Side-chain changes in a nanobody against a DUF4258 protein

How can a binder suit a surface where acidic, basic and aromatic side chains lie close together? A charge that attracts one neighbor may repel the next, and a ring that covers one patch may crowd another. That was the problem posed by this site on a bacterial DUF4258 domain-containing protein.

The target sequence was: MDIHKIQTLFQNRSVKWSTHCLERMQERDILRDDVISCVLRGEIIEDYPNDFPYPSCLIFGYTTQDKVLHIVIGADETTAYVITAYYPSTDKFEADLRTRKER

The starting nanobody was: EVQLVESGGRLVRTGGSLRLSCAASGFTSSIKAIGWFRQAPGKEREVVAAIRSRSGSTWHADFVKGRFTISRDNAKNTVYLQMNSLKPEDTAVYYCAAMIKNWRIFTREVFDYWGQGTQVTVSS

Modelled complex:
């Protein structure tokens, strides 16, 4: 998955937000603007080309308040799909919050 | 709280067959789907197949269609992955995972509980 393709889809407002994703964002106090900031300033740190129904990836980036955020994005040729977003922790990631621990 | 334990991974020859088992325990009534994932050395974990608890509907990734079959035995809280026509590229650690929310998407990030994994090695 290409970060520039995803960023172009966001800039063109070709983005869909599932009900499940919005529920997770509300639970975690994550705003749509934080997700947009994270994608536009972010980088792909894991790629899932065989995910269903679309290829997806894990993006590392920063909220509007410069906090680290992880976003799972799916995409087809015309649309980016925001699957989930969360503040990463050192439970699952190394101190850089980019490198997944052991598994 | 859900616990998952995989078993059945071993060394097999190209063209061989193997059946993996995933035994679920704990709050198994909360499980909406069980998926099989695999992770080859140096690669990201990828979804292989999934089965939905209520409907029993199955899904298989294109790279395993016709070769792998996911199934379940509800009486034993066990999900199986029958793997036929094995190839060296199927060599990986295989994980079962459980989703407790009703997601229509199969990506590792929506699965809540994971087993420890079982190694499958396919020799030429």
């Amino acid at each position: 998955m290409d970060i520039h393709k995803i960023q172009t889809l966001f800039q063109n407002r070709s983005v869909k937000w599932s009900t499940h994703c919005l529920e997770r964002m509300q639970e975690r106090d994550i705003l749509r603007d934080d997700v947009i900031s994270c994608v536009l300033r972010g980088e792909i740190i894991e790629d899932y080309p065989n995910d269903f129904p679309y290829p997806s990836c894990l993006i590392f980036g920063y909220t509007t308040q410069d906090k680290v955020l992880h976003i799972v994005i799916g995409a087809d040729e015309t649309t980016a799909y925001v699957i989930t977003a969360y503040y990463p922790s050192t439970d699952k990631f190394e101190a850089d919050l980019r490198t997944r621990k052991e598994r | 709280e859900v616990q998952l334990v995989e078993s059945g991974g071993r060394l097999v020859r190209t063209g061989g067959s193997l059946r993996l088992s995933c035994a679920a325990s704990g709050f198994t009534s909360s499980i909406k789907a069980i998926g099989w994932f695999r992770q080859a050395p140096g690669k990201e974990r990828e979804v292989v197949a999934a089965i939905r608890s209520r409907s029993g509907s199955t899904w298989h990734a294109d790279f395993v269609k016709g070769r792998f079959t996911i199934s379940r035995d509800n009486a034993k809280n066990t999900v199986y992955l029958q793997m036929n026509s094995l190839k060296p590229e199927d060599t990986a650690v295989y994980y079962c995972a459980a989703m407790i929310k009703n997601w229509r998407i199969f990506t590792r990030e929506v699965f809540d509980y994971w087993g420890q994994g079982t190694q499958v090695t396919v020799s030429s």

All structures and binding effects described here were computed, and none was measured. Residues are numbered sequentially along each chain, without an antibody numbering scheme. Each round made one change in the nanobody's third binding loop, CDR3, and was compared with the baseline, the best design up to that point.

Round 1 made the change Lys101Glu. The binder's lysine lay against the target's Arg24, placing like charges close together. Predicted binding was far weaker, and no reliable complex emerged. An acid might have seemed the natural partner for arginine, so the starting contacts did not explain the loss.

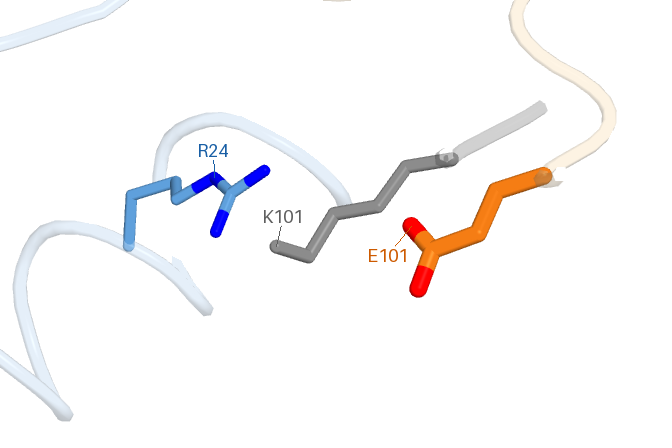
Lys101Glu beside the target's Arg24, with the old side chain gray, the new one orange and target residues blue, as in all the close-ups. Here and below, any dashes link polar atoms that lie close in one sampled model; the description keeps to bonds found in a majority of the models.

Round 2 tried Thr107Asn, at a threonine that touched and hydrogen-bonded to the target's Asp51. The change was predicted to be tolerated, with no clear gain, so the baseline stayed. Asparagine kept the Asp51 contacts, leaned on the target's Tyr48 and added a hydrogen bond to its Ser56. The cost of removing water from the amide may have offset these additions.

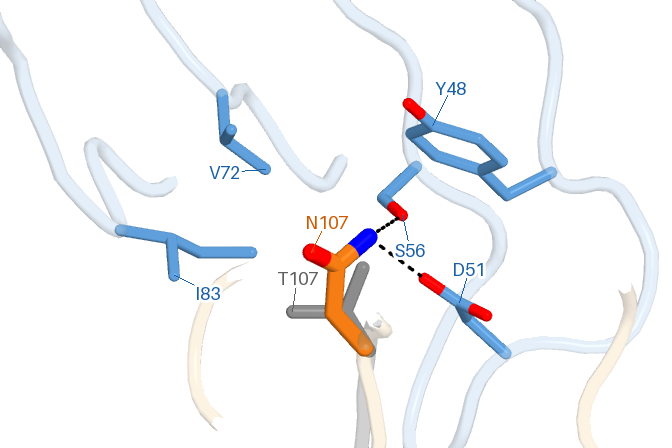
Thr107Asn with the target's Tyr48, Asp51 and Ser56.

In round 3, Thr107Lys offered the same target aspartate a positive charge in place of threonine's hydrogen bond. The calculation strongly disfavored it and could not place the nanobody with confidence. Since threonine and asparagine both fitted, lysine was probably too long, or its charge too costly to bury.

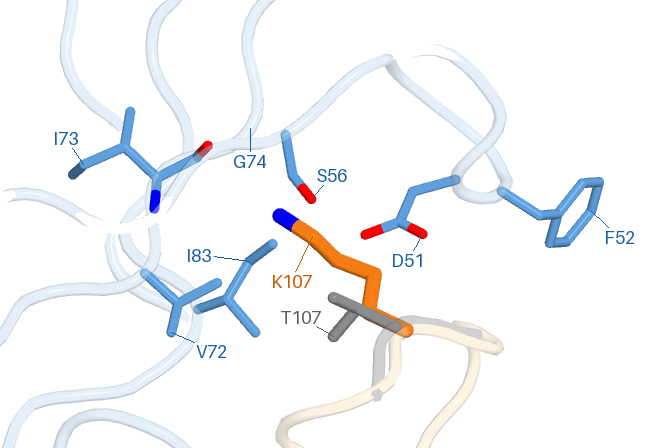
Thr107Lys laid onto the baseline pose, near the target's Asp51, Ser56, Val72 and Ile83.

Round 4 turned to Arg108Gln. This binder arginine rested against the target's Tyr48 and Arg100, despite sharing the latter's charge. Predicted binding fell sharply, leaving no dependable pose. Any relief from repulsion was apparently outweighed, perhaps because arginine's flat guanidinium group can stack on aromatic rings and even on other arginines.

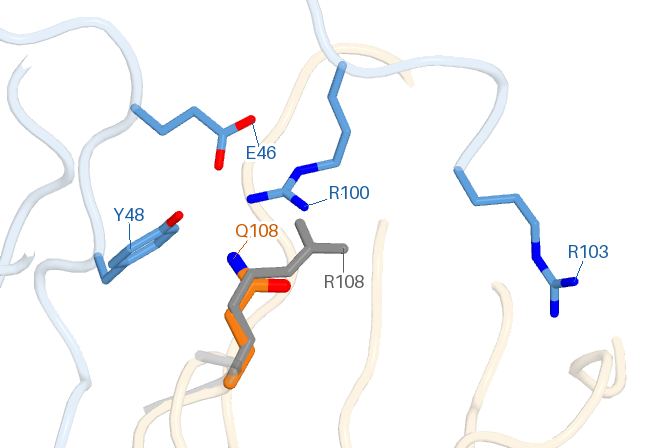
Arg108Gln laid onto the baseline pose, with the target's Glu46, Tyr48, Arg100 and Arg103.

Round 5, Arg108Ser, put a small hydroxyl side chain at that position beside the target's Tyr48 and Arg100. This was predicted to be very damaging, and the bound arrangement became uncertain. Serine was probably too short to reach either partner.

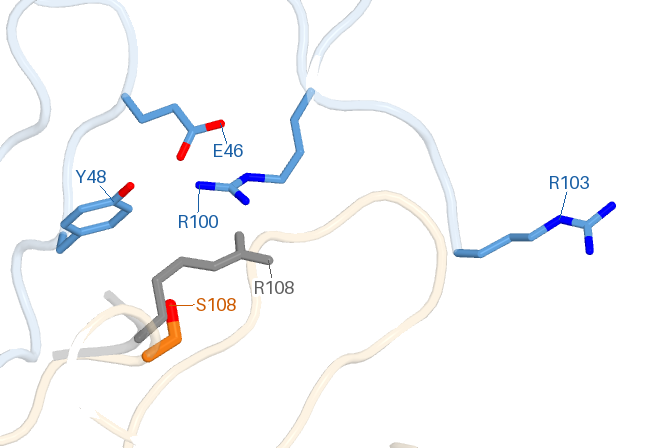
Arg108Ser with the target's Glu46, Tyr48, Arg100 and Arg103.

Round 6 introduced Trp103Phe, shrinking a binder ring that lay against His20 and Arg24 on a target helix. Predicted binding was essentially unchanged, and tryptophan remained. Phenylalanine kept His20 and traded Arg24 for the target's Ile83, while the binder's Thr107 gained a hydrogen bond to the target's Ser56. The larger ring seemed to offer nothing irreplaceable.

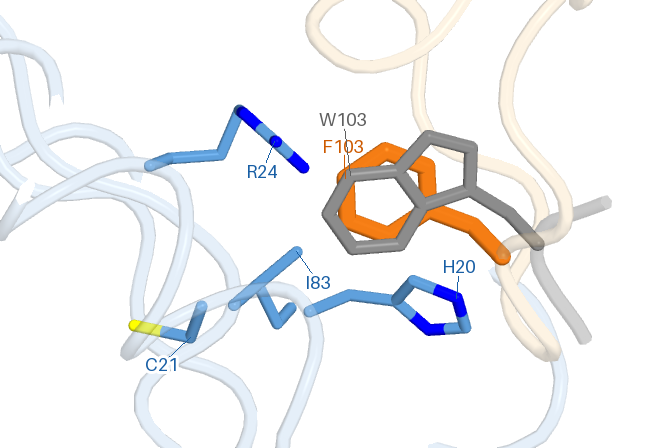
Trp103Phe with the target's His20, Cys21, Arg24 and Ile83.

With Arg108Val, round 7 tested a branched hydrocarbon where arginine met the target's Tyr48 and Arg100. It was heavily disfavored by the calculation, which found no convincing complex. A short nonpolar group presumably could not reproduce arginine's long, flat contact.

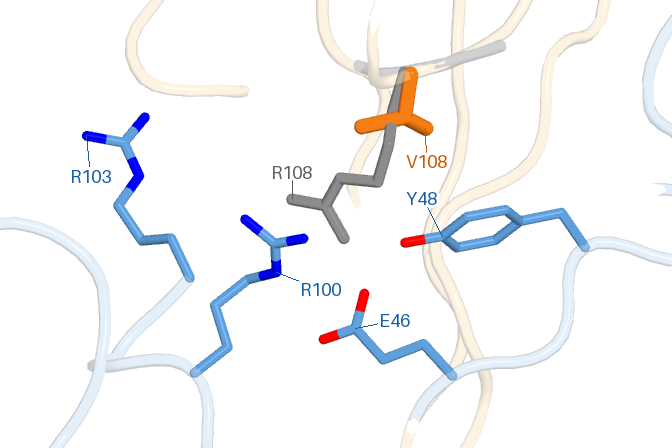
Arg108Val laid onto the baseline pose, near the target's Tyr48 and Arg100.

Round 8, Arg108Lys, kept the positive charge and much of the length that had reached those same target residues. Predicted binding was far weaker, again without a trustworthy pose. Charge alone therefore seemed insufficient, which pointed toward the guanidinium group itself.

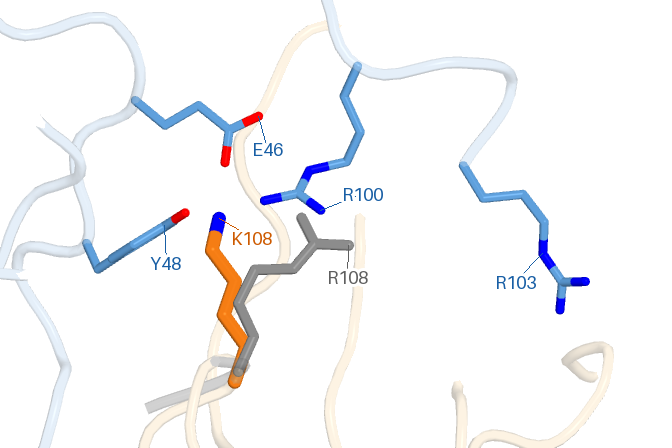
Arg108Lys laid onto the baseline pose, near the target's Tyr48 and Arg100.

In round 9, Trp103Thr replaced the ring on the target's His20 and Arg24 with a small polar side chain. The change was predicted to be advantageous and entered the baseline. Threonine touched only His20, but the binder's Lys101 gained a salt bridge to the target's Glu27, and the binder's Val110 settled against His20. Removing more bulk than phenylalanine had removed may have let these neighbors approach the helix.

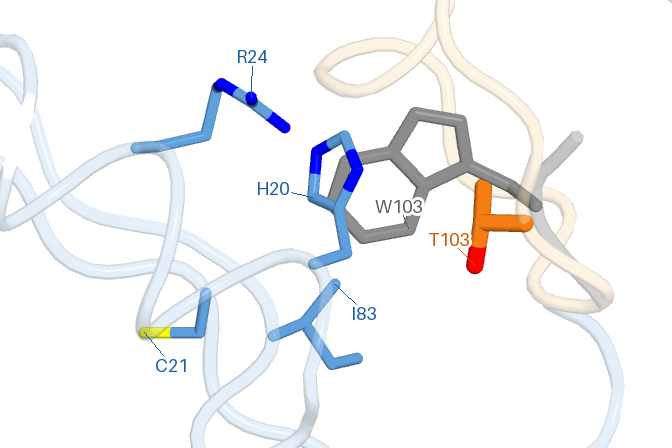
Trp103Thr with the target's His20, Cys21, Arg24 and Ile83.

Round 10 made Glu109Leu on this new baseline. The binder's glutamate touched the target's Val72 and Tyr86, hydrogen-bonded to that tyrosine and formed a salt bridge with Arg100, although the target's acidic Glu46 was near. The calculation strongly disfavored leucine and gave no reliable placement. A hydrocarbon could supply neither polar interaction, which was the likely cost.

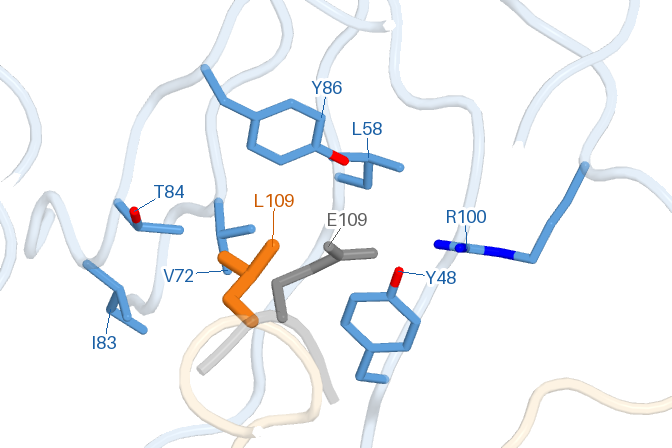
Glu109Leu laid onto the baseline pose, near the target's Val72, Tyr86 and Arg100.

Round 11 tested Val110Ser, at the valine now resting on the target's His20. Predicted binding became much weaker, and the pose was left in doubt. Serine probably offered too little nonpolar surface to cover the histidine or support the loop.

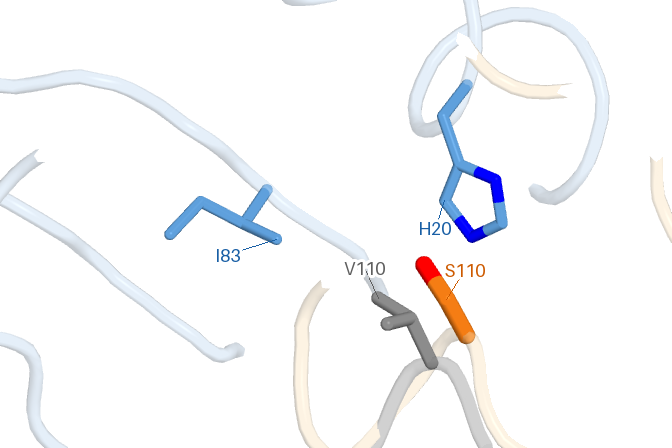
Val110Ser laid onto the baseline pose, with the target's His20 and Ile83.

Round 12 reversed a charge with Arg104Glu, where the binder's arginine only grazed the target's Phe52 and Pro53. Predicted binding was far stronger, and the change was carried forward. Glutamate merely brushed Phe52, so direct contacts did not explain the gain. A better charge balance in a loop that also held Lys101 and Arg108 was one possibility.

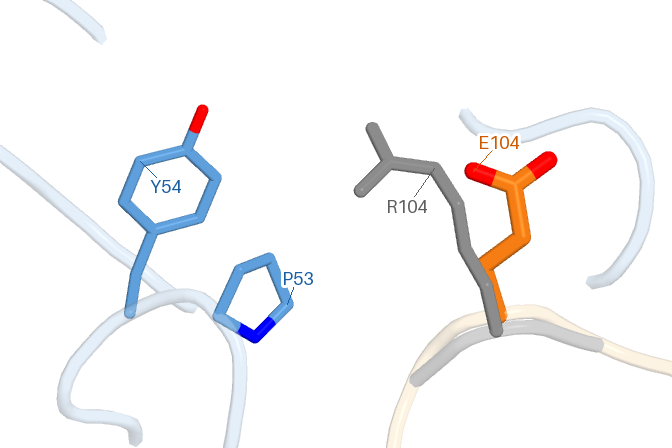
Arg104Glu with the target's Pro53 and Tyr54.

In round 13, Asn102Ser shortened a binder residue that scarcely reached the target's His20. The calculation disfavored it, and asparagine stayed. Serine made the same marginal contact, leaving the loss unexplained at the interface, though asparagine may have helped shape the loop.

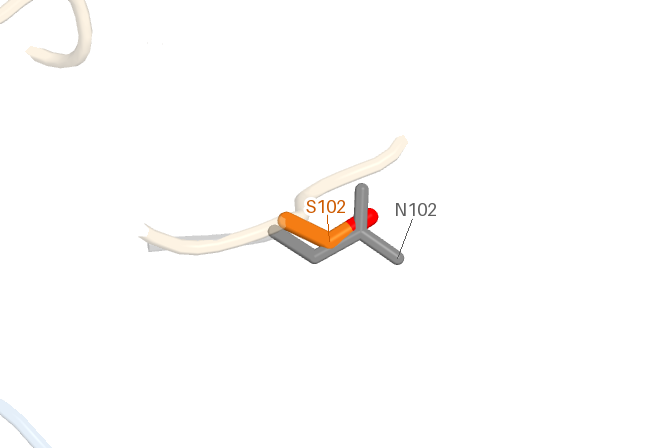
Asn102Ser, with no target residue close enough to be drawn.

Round 14 tried Arg108Tyr, setting an aromatic ring where arginine lay on the target's Tyr48 and Arg100. It was predicted to be severely damaging, and no credible complex formed. Flatness alone apparently served no better than charge alone. Taken together, the replacements suggested that this position needed arginine's combination of reach, planar shape and charge.

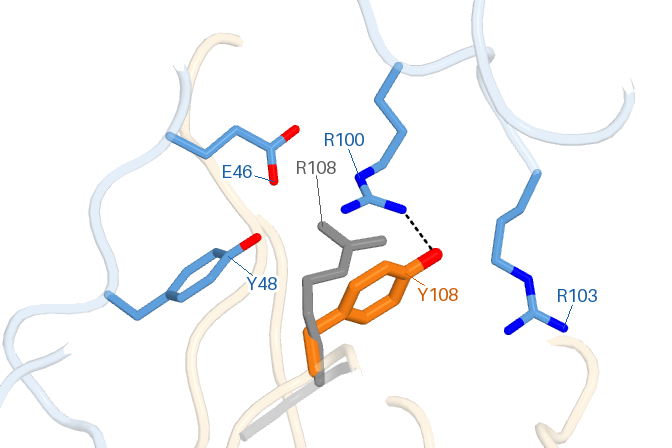
Arg108Tyr with the target's Glu46, Tyr48, Arg100 and Arg103.

Round 15 examined Phe106Val. The binder's phenylalanine pressed against the target's Phe52, and their backbones shared a hydrogen bond. Predicted binding was weaker, so the baseline held. Valine retained both kinds of contact, leaving no obvious cause, but its smaller surface probably covered the target's ring less well.

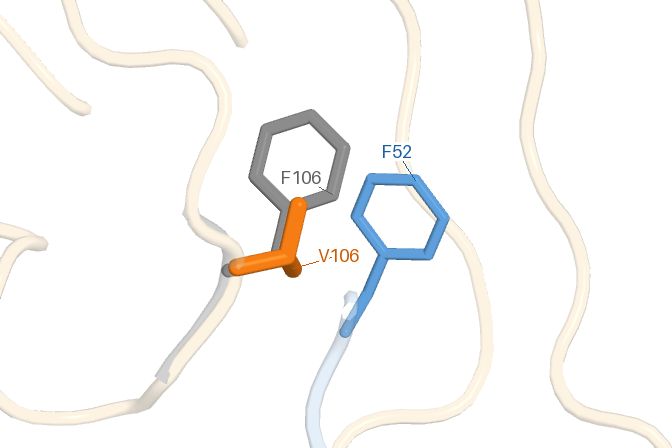
Phe106Val beside the target's Phe52.

Round 16, Ile105Trp, enlarged a binder side chain that touched the target's Pro53 and Ile83. This was favored by the calculation and joined the baseline. Tryptophan kept those partners and spread onto the target's Phe52, Tyr54, Gly74 and Tyr81, suggesting that it filled a largely nonpolar patch that isoleucine had only partly covered. Elsewhere, the binder's Lys101 gained a backbone hydrogen bond with the target's His20 and a salt bridge with its Glu23, while the binder's Glu109 hydrogen-bonded to the target's Tyr48.

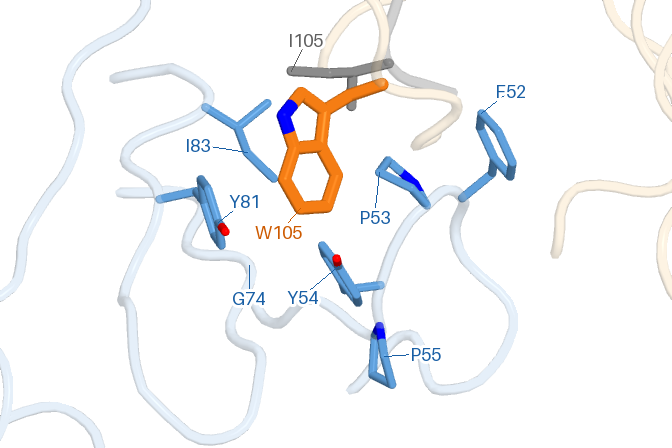
Ile105Trp among the target's Phe52, Pro53, Tyr54, Gly74, Tyr81 and Ile83.

In round 17, Trp105Met exchanged the ring covering that patch for a flexible nonpolar chain. Predicted binding weakened, and tryptophan was retained. Methionine touched the target's Ser18, His20, Pro53 and Ile83 but gave up Phe52, Tyr54, Gly74 and Tyr81. The polar contacts just gained by the binder's Lys101 and Glu109 also vanished, so the broad, rigid ring may have helped seat the whole loop.

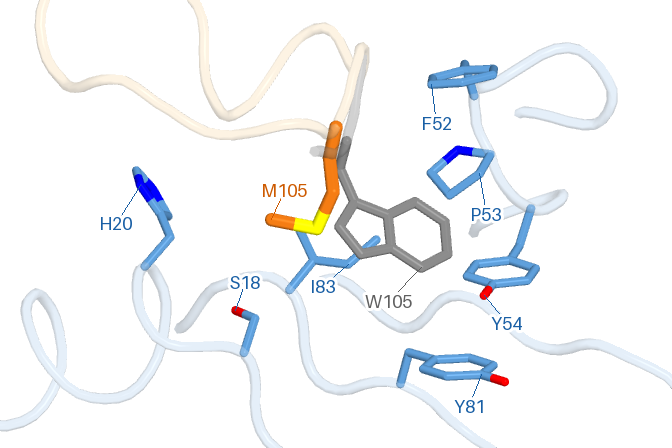
Trp105Met with the target's Ser18, His20, Phe52, Pro53, Tyr54, Tyr81 and Ile83.

The best design in the series was that of round 16, carrying Trp103Thr, Arg104Glu and Ile105Trp. Its predicted binding was far stronger than that of the start, and its interface was modelled with confidence.

Its sequence was: EVQLVESGGRLVRTGGSLRLSCAASGFTSSIKAIGWFRQAPGKEREVVAAIRSRSGSTWHADFVKGRFTISRDNAKNTVYLQMNSLKPEDTAVYYCAAMIKNTEWFTREVFDYWGQGTQVTVSS

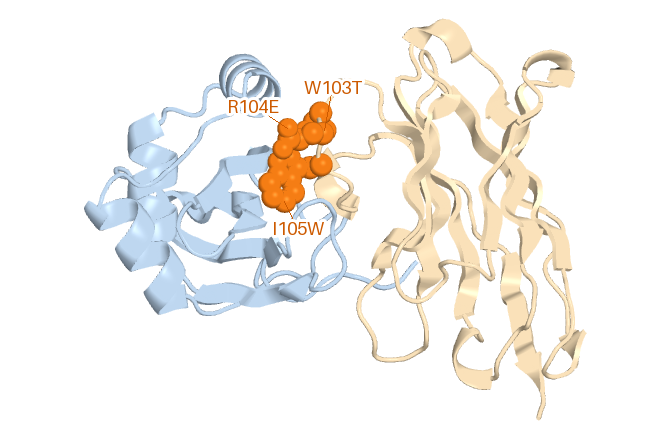
The whole final complex, with the target pale blue, the binder pale orange and the side chains that differ from the start as orange spheres.

Some contacts in this complex were never varied, including those of the binder's Trp59 with the target's Phe52, the binder's Glu46 and Phe63 with the target's Asn50, and the binder's Asp112 with the target's Arg24. Their importance remained untested.

What the predictions favored was a CDR3 that matched nonpolar patches with sufficient bulk and placed its charges precisely. They preferred tryptophan at binder position 105 for the target's patch around Pro53, Tyr81 and Ile83, phenylalanine at 106 against the target's Phe52, and valine over serine at 110. Among the binder's charges, they favored Lys101 facing the target's Glu23 and Glu27, Arg108 lying on its Tyr48 and Arg100, and Glu109 engaging its Tyr48, Tyr86 and Arg100.

Around these anchors, the calculation preferred a small threonine to a ring at binder position 103, a compact neutral polar residue at 107, asparagine over serine at 102, and glutamate over arginine at 104, even though those last two hardly met the target. It disfavored every replacement tried for Arg108, smaller side chains at 105 and 106, leucine at 109, and charges that looked complementary to a single target neighbor, namely glutamate at 101 and lysine at 107.